User: The target is a TonB C-terminal domain-containing protein from Sphingomonas sp. Leaf17.

Target sequence: MSATAATAEDPAWAGKVKKLLAAKQTYPDAAQTKGDQGTAIVKLMIGPDGKLQSVELVKPSGSRVLDREAVTIPSKVGTFPAPGAASSLTVPLTWKLS

Starting nanobody, numbered sequentially along the chain: DVQLVESGGGSVQAGGSLRLSCAASGKIDSNYAMGWFRQAPGKEREGVAAGLRRDGTTYYADSVKGRFTVSLDNAENTVYLQMNSLKPEDTALYYCAALLVPLTGTSLLEFFDYWGQGTQVTVSS

Folding the sequences together gives this model.
């Protein structure tokens, strides 16, 4: 078994990743119309070169529409800053109305 | 975007077999997984089976395990569904689908984004 992932402990790198995710986050029209709110927690696996390797939905938000947006956002970013070694990061993504 | 074209549907007697095919075109470099979904009249669409292109990992709904086999031909960007021991309950419109997000875990069947037009499978008793 050769898959190795390091937990990201570099706050600067984690901050950059979170900023990129926030920049791509949108409120889906269907969720806004239904009044859906909540927090989805996703875990990203990012390769040494910054390529997104996988996304896992760790905790659903309570809205299928929001969860679909949550798992799509990392792909919208594309390539992340390279962490130098395979790294993971768990990120809450929150949708609130008003 | 990815375009998906299904074929292989038809009518068969209970206990019979069918093989569905679906070819993908378009943004195939981003095509992470392909799968099959079905919708019977008056019911919600449900996931049937899927395969990851990266390593060939497969996922099945409990209702079809042991009877259906999903397989991928990455060189031809094609997914197949071999359906054996068919039951009238398998009657549905079968959709090919693609996932362009590298999602893991059993929930991936809920997040497929791109859909074909569907091919009808009808199983007579």
């Amino acid at each position: 078994m050769s898959a190795t992932a390091a937990t990201a402990e570099d706050p600067a790198w984690a901050g950059k990743v979170k900023k990129l995710l926030a920049a791509k986050q949108t409120y889906p029209d269907a969720a806004q119309t239904k009044g859906d709110q909540g927090t989805a927690i996703v875990k990203l696996m990012i390769g040494p070169d910054g390529k997104l390797q996988s996304v896992e939905l760790v905790k659903p938000s309570g809205s299928r529409v929001l969860d679909r947006e949550a798992v799509t956002i990392p792909s919208k970013v594309g390539t992340f800053p390279a962490p130098g070694a395979a790294s993971s990061l768990t990120v809450p993504l929150t949708w609130k109305l008003s | 975007d990815v375009q998906l074209v299904e074929s292989g549907g038809g009518s068969v007697q209970a206990g019979g077999s069918l093989r569905l095919s679906c070819a993908a075109s378009g943004k195939i470099d981003s095509n992470y997984a392909m799968g099959w979904f079905r919708q019977a009249p008056g019911k919600e669409r449900e996931g049937v089976a899927a395969g990851l292109r990266r390593d060939g990992t497969t996922y099945y709904a409990d209702s079809v395990k042991g009877r259906f086999t999903v397989s991928l031909d990455n060189a031809e960007n094609t997914v197949y569904l071999q359906m054996n021991s068919l039951k009238p309950e398998d009657t549905a419109l079968y959709y090919c689908a693609a996932l362009l997000v590298p999602l893991t875990g059993t929930s991936l069947l809920e997040f497929f984004d791109y859909w074909g037009q569907g091919t009808q499978v009808t199983v007579s008793s």

Expert: All structures here are computed, and every binding outcome is a prediction from a modeled interface rather than a measurement.

User: What does T104S/F111L do to the nanobody's CDR3 loop?

Expert: The binder's Thr104 hydrogen-bonds to the backbone of target Val55. Its Phe111 lies against target Asp67, Arg68 and Val71, with a backbone hydrogen bond to Arg68. Predicted binding is reduced, and the model cannot place the nanobody reliably. Either substitution could be responsible, and the starting design remains the baseline.

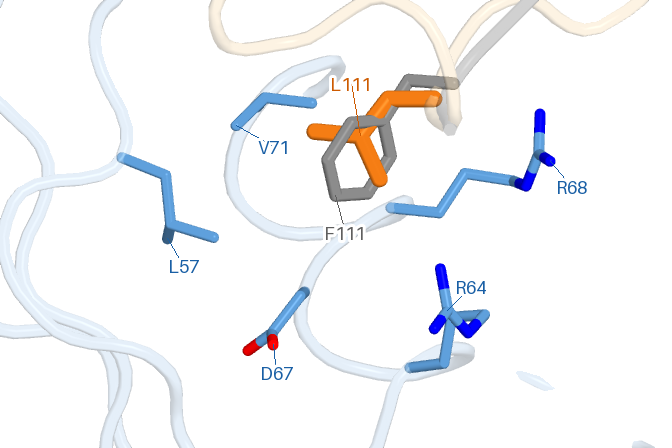
F111L beside target Leu57, Asp67, Arg68 and Val71, with the old side chain gray, the new one orange and target residues blue. The close-ups each come from a single predicted structure, whose polar contacts are dashed; some don't hold up in repeat predictions, and the text doesn't count them.

User: What about L109F?

Expert: Leu109, in CDR3, has no lasting contact with the target. This candidate is predicted to bind better and becomes the baseline. Phe109 makes no stable contact either, but binder Leu103 now meets target Glu56. The ring may help indirectly by shaping the loop.

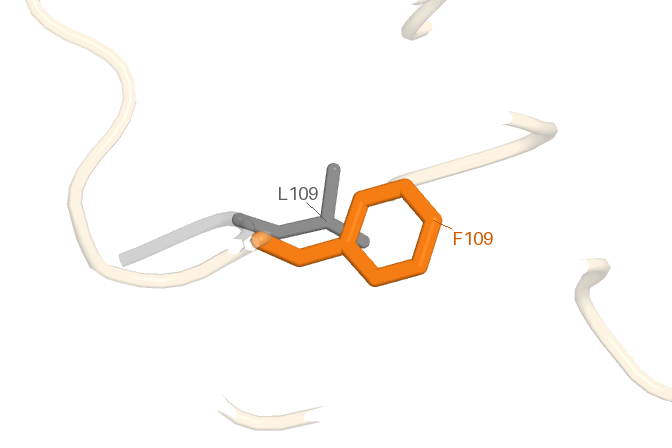
L109F, with no target residue near enough to draw.

User: And F111L by itself?

Expert: In this baseline, Phe111 rests against target Leu57, Asp67 and Arg68, keeping its backbone bond to Arg68. Predicted binding is greatly reduced, and no dependable pose emerges. Leucine is still hydrophobic, but probably cannot replace the broad, flat ring between the target's strand and helix.

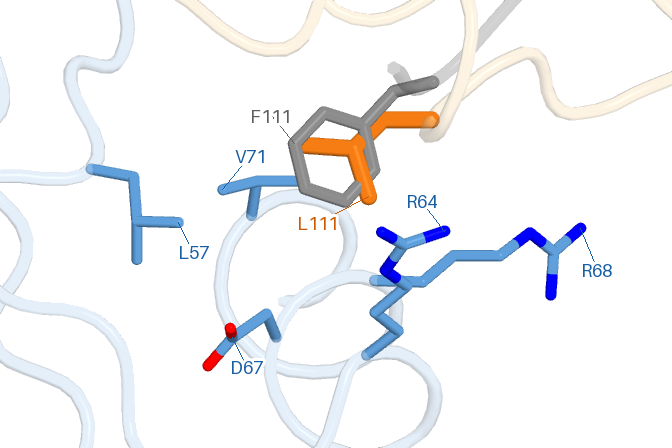
F111L with target Leu57, Arg64, Asp67, Arg68 and Val71.

User: How does V101M/S107R fare?

Expert: Both sit in CDR3, where Val101 grazes the target helix at Val71, Thr72 and Ser75, and Ser107 just reaches target Leu57. Predicted binding is improved, so both enter the baseline. Met101 settles against Val71 and Thr72, and Arg107 against Leu57 and Pro60. The longer side chains plausibly bridge gaps, though their contributions cannot be separated here. Meanwhile, binder Arg54 loses a hydrogen bond to the backbone of target Gln53, and binder Pro102 leaves target Gln53 and Ser54.

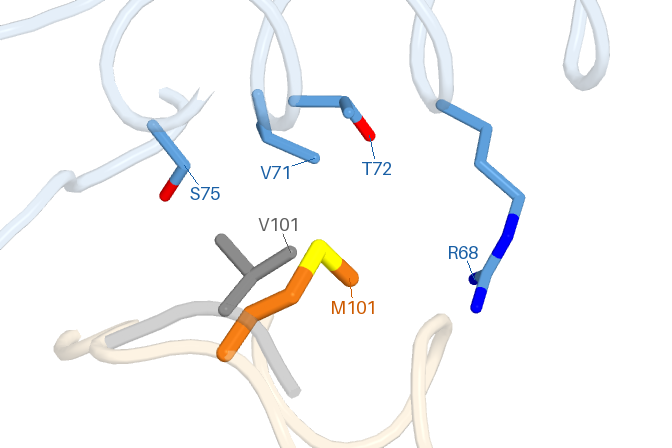
V101M with target Arg68, Val71, Thr72 and Ser75.

User: What happens with P102G/T104Q?

Expert: Binder Pro102 and Thr104 both form backbone hydrogen bonds with target Val55, and Pro102 also touches Leu52. The pair is predicted to diminish binding sharply, leaving the pose uncertain. Glycine may loosen a segment that proline holds rigid, or glutamine may crowd the target strand.

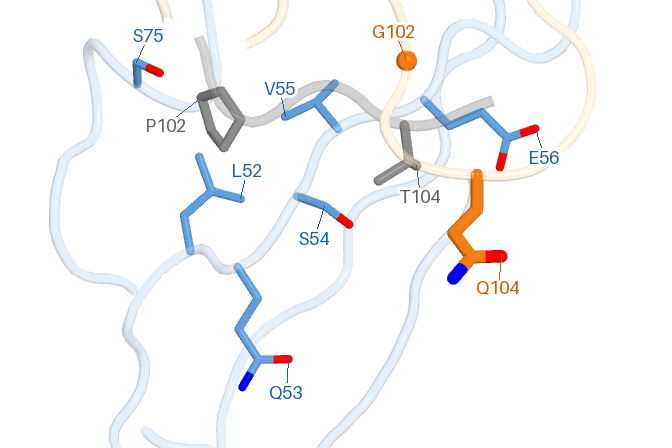
P102G/T104Q along target Leu52, Gln53, Ser54, Val55 and Glu56.

User: And P102L/D113I?

Expert: Along with Pro102 and its contacts to target Leu52 and Val55, this replaces CDR3's Asp113, which forms a salt bridge with target Arg68. The candidate is predicted to bind much worse and has no reliable placement. Isoleucine cannot pair with a positive charge, though losing proline's rigidity may matter too.

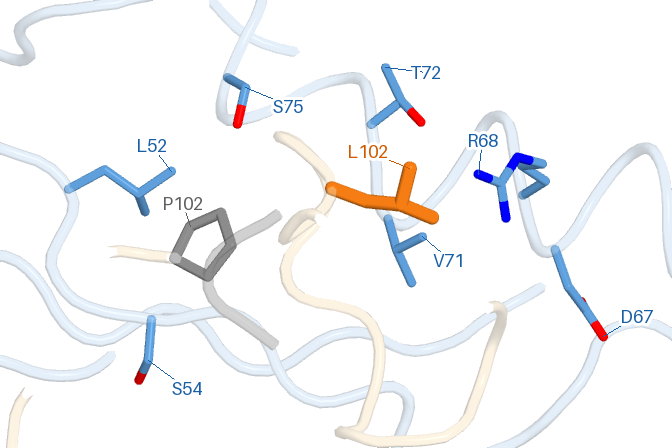
P102L laid onto the earlier design's pose, with target residues including Leu52, Ser54 and Ser75.

User: What does T104S do alone?

Expert: Thr104 holds target Val55 backbone to backbone. The substitution is predicted to be helpful and joins the baseline. Ser104 keeps the same bond, so the contacts do not explain the gain. A small, unbranched side chain may sit more comfortably along the strand.

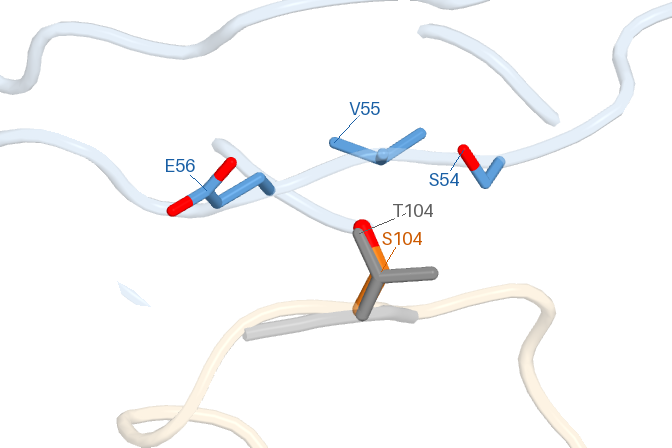
T104S beside target Ser54, Val55 and Glu56.

User: What about P102L/F111R?

Expert: Pro102 bonds to the backbone of target Val55, while Phe111 covers target Leu57, Asp67, Arg68 and Val71. Predicted binding is severely reduced, and the model finds no convincing arrangement. Arginine removes the ring and brings positive charge near Arg68, a plausible cause, although position 102 changes too.

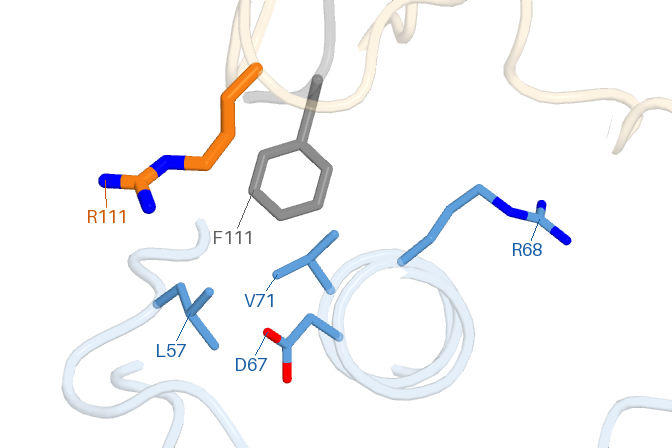
F111R with target Leu57, Asp67, Arg68 and Val71.

User: How does P102L/D113N compare with the baseline?

Expert: The original residues supply a backbone bond to target Val55 and the salt bridge to target Arg68, respectively. This candidate is predicted to bind worse. Leu102 keeps the backbone bond and adds contact with target Leu52 and Gln53, but neutral Asn113 has no stable partner. The lost charge pair may outweigh the added packing, though leucine could carry its own cost.

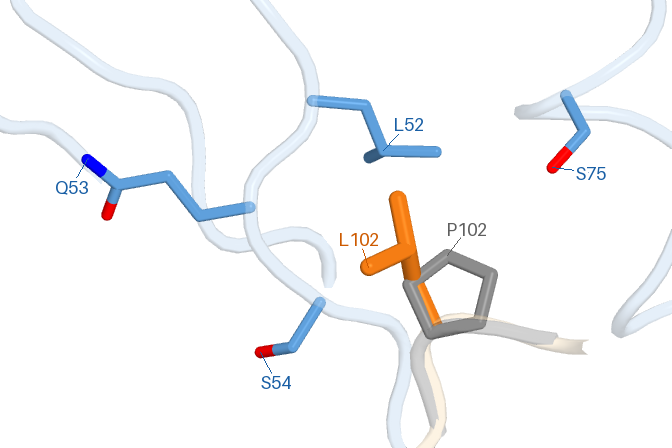
P102L near target Leu52, Gln53, Ser54 and Ser75.

User: What if S104T/F109L restores those two starting residues?

Expert: Ser104 bonds to the backbone of target Val55, and Phe109 stays clear of the target. The reversal is predicted to be very harmful. Thr104 retains the bond, Leu109 remains out of contact, and binder Glu110 moves away from the like-charged target Asp67. These contacts do not account for the loss, but it agrees with the earlier predicted gains from serine and phenylalanine.

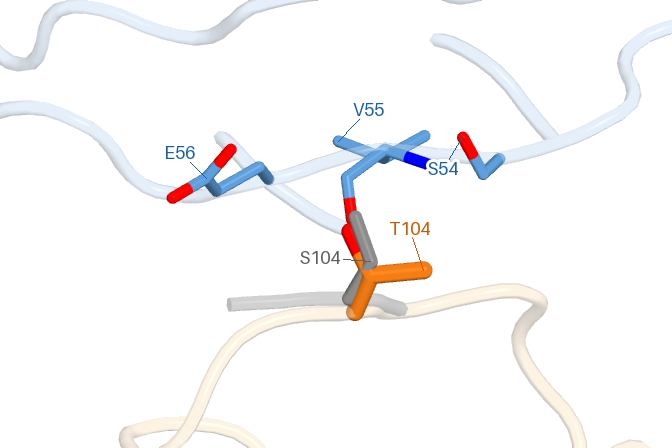
S104T beside target Ser54, Val55 and Glu56.

User: What does A33T do, over in CDR1?

Expert: Ala33 makes no persistent contact with the target. Predicted binding is strongly reduced. Thr33 makes none either, yet binder Pro102 gains contact with target Gln53 and Ser54, binder Ser104 adds a hydrogen bond to the Val55 backbone, and binder Glu110 leaves target Asp67. Those apparently favorable shifts leave the result unexplained. Perhaps the larger residue disturbs how CDR3 sits against the nanobody.

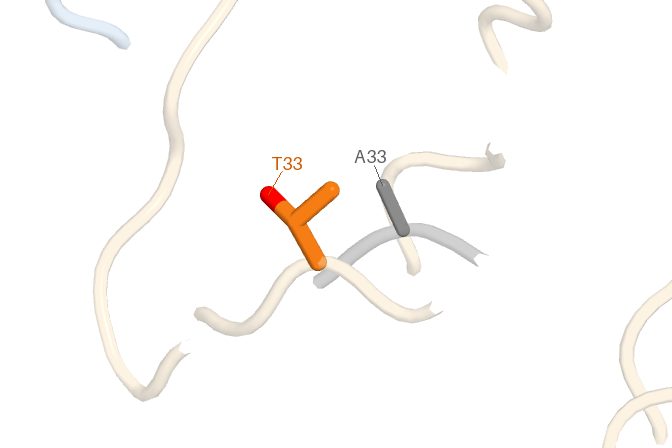
A33T, with no target residue within drawing range.

User: And F111W?

Expert: Phe111 fits among target Leu57, Asp67, Arg68 and Val71, with its backbone bonded to Arg68. Tryptophan is predicted to diminish binding greatly, and no trustworthy pose results. Since leucine also fares poorly, the site seems to need phenylalanine's particular size and shape, beyond simply being hydrophobic or aromatic.

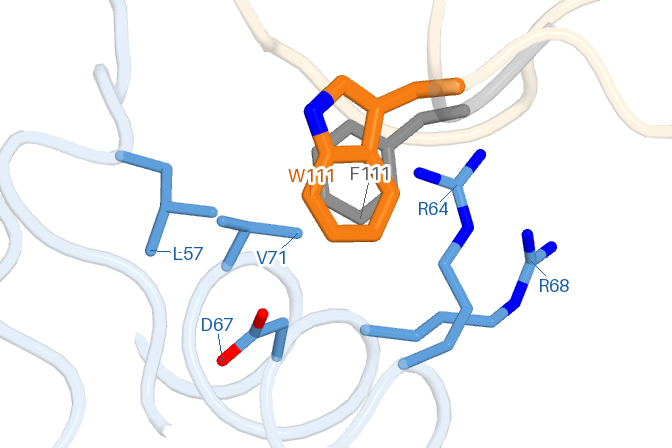
F111W with target Leu57, Arg64, Asp67, Arg68 and Val71.

User: What comes of G105S?

Expert: Gly105, in CDR3, brushes target Glu56. The candidate is predicted to bind far worse. Ser105 loses that contact, binder Arg107 comes off target Leu57, and binder Glu110 leaves target Asp67, while Pro102 gains contact with target Gln53 and Ser54. Glycine may allow a backbone turn that serine resists, so the loop shifts.

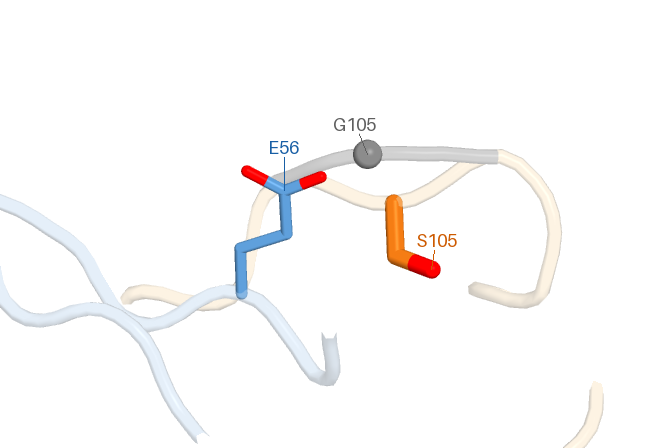
G105S next to target Glu56.

User: How about D113H?

Expert: Asp113 forms the salt bridge with target Arg68. Predicted binding is reduced, and His113 makes no lasting target contact. With this substitution isolated, the likely reading is that the negative charge matters, consistent with the asparagine and isoleucine candidates.

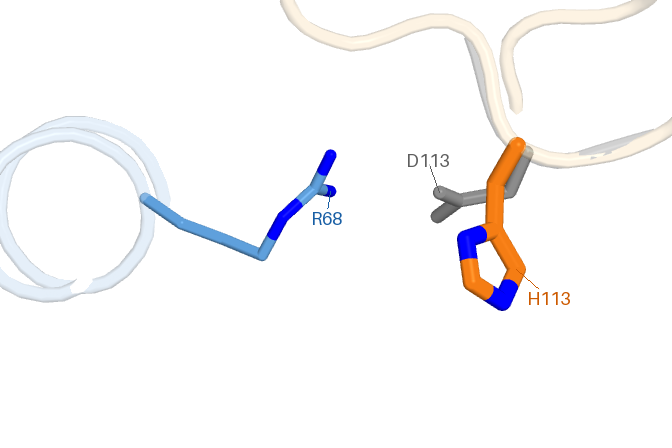
D113H near target Arg68.

User: What does M101T/S104N do?

Expert: In the current baseline, Met101 lightly touches target Arg68, Val71 and Thr72, and Ser104 bonds to the Val55 backbone. Together the substitutions are predicted to be very harmful, and the binder's placement becomes uncertain. Threonine may fall short of the helix, or asparagine may be too bulky beside the strand.

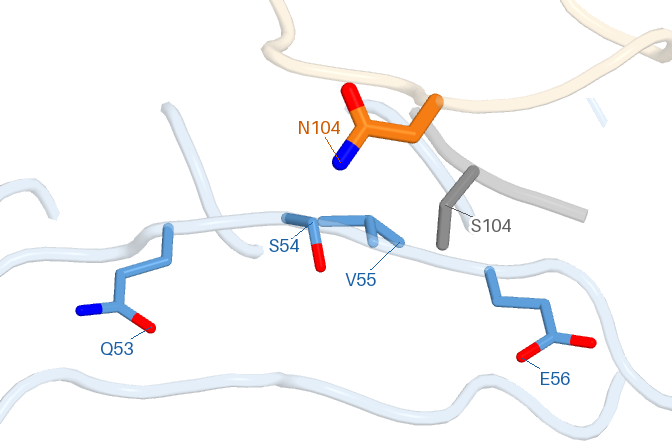
S104N along target Gln53, Ser54, Val55 and Glu56.

User: And R107S?

Expert: Arg107 lies across target Leu57 and Pro60. Returning to serine is predicted to diminish binding. Ser107 only skims Leu57, and binder Glu110 is no longer near target Asp67. This suggests that arginine contributes in its own right, probably by laying its long carbon chain over those nonpolar residues.

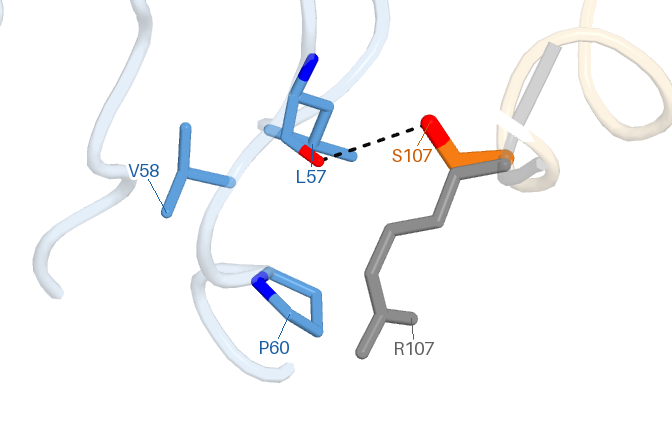
R107S with target Leu57, Val58 and Pro60.

User: What happens with S104I?

Expert: Ser104 pairs with target Val55 through the backbone. With isoleucine, predicted binding is greatly reduced. Ile104 keeps the bond and even adds contact with target Ser54 and Glu56, but these are polar partners for a hydrophobic group. Like threonine, it also branches close to the backbone, which may hinder the fit.

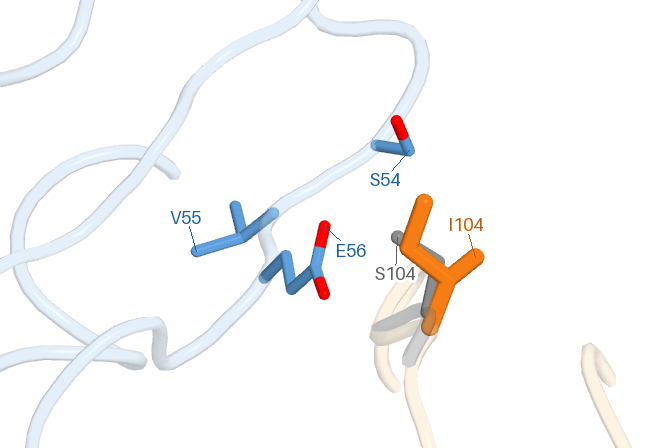
S104I beside target Ser54, Val55 and Glu56.

User: And M101D/S104I?

Expert: Met101 lightly contacts the target helix at Arg68, Val71 and Thr72, while Ser104 holds the Val55 backbone. This candidate is predicted to bind much worse, with no well-defined pose. Aspartate may suit the surface around Val71 poorly, but S104I alone already causes a large predicted loss, so aspartate's share is unclear.

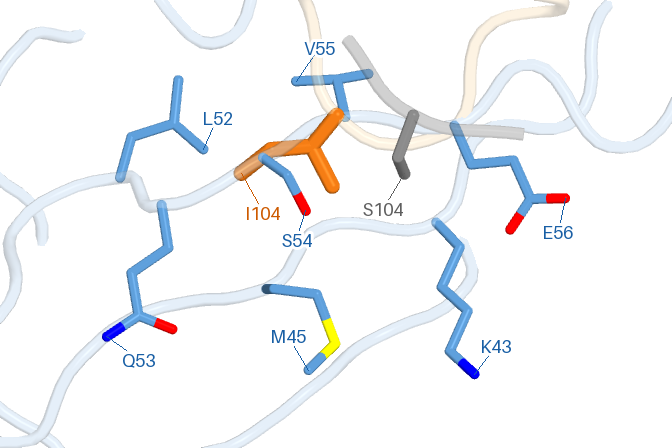
S104I laid onto the earlier design's pose, with target residues including Gln53, Ser54, Val55 and Glu56.

User: Which design is best overall?

Expert: The baseline carrying V101M/T104S/S107R/L109F is predicted to bind far better than the starting nanobody, with moderate confidence in its modeled interface.

Its sequence is: DVQLVESGGGSVQAGGSLRLSCAASGKIDSNYAMGWFRQAPGKEREGVAAGLRRDGTTYYADSVKGRFTVSLDNAENTVYLQMNSLKPEDTALYYCAALLMPLSGTRLFEFFDYWGQGTQVTVSS

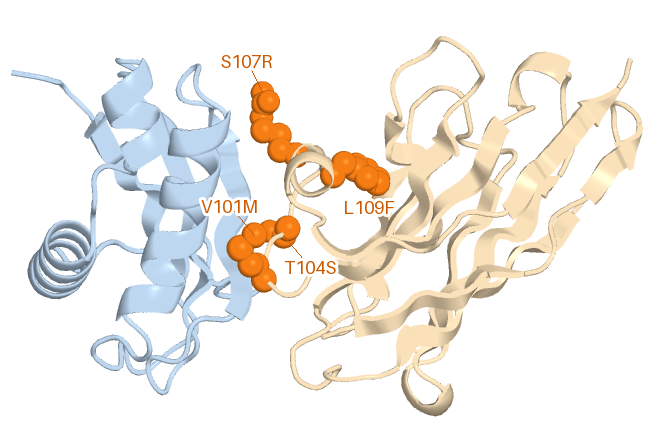
The whole final complex, with the target pale blue, the binder pale orange and side chains that differ from the start as orange spheres.

User: What does this target want from a binder?

Expert: The predictions favor a CDR3 loop that follows the target strand around Val55 and reaches across to the helix bearing Arg68 and Val71. Binder Pro102 and Ser104 make backbone hydrogen bonds to Val55, Leu103 nestles against Val55 and Val71, and CDR1's Tyr32 bonds to the backbone of target Gln53. Position 104 does best with small, unbranched serine. Proline is the safer choice at 102, though it is never replaced alone.

Across strand and helix, the models favor phenylalanine at binder position 111 and a negative charge at 113 to pair with target Arg68. They prefer a long side chain such as arginine at 107, over target Leu57 and Pro60. Methionine suits 101, although its separate benefit is unproven.

Residues with little or no target contact also matter, with Phe109, Gly105 and Ala33 all favored, perhaps for supporting the loop's shape. The predictions argue against swapping the ring at 111, removing the charge at 113, or adding bulk at 33, 104 or 105, even when doing so creates more contacts.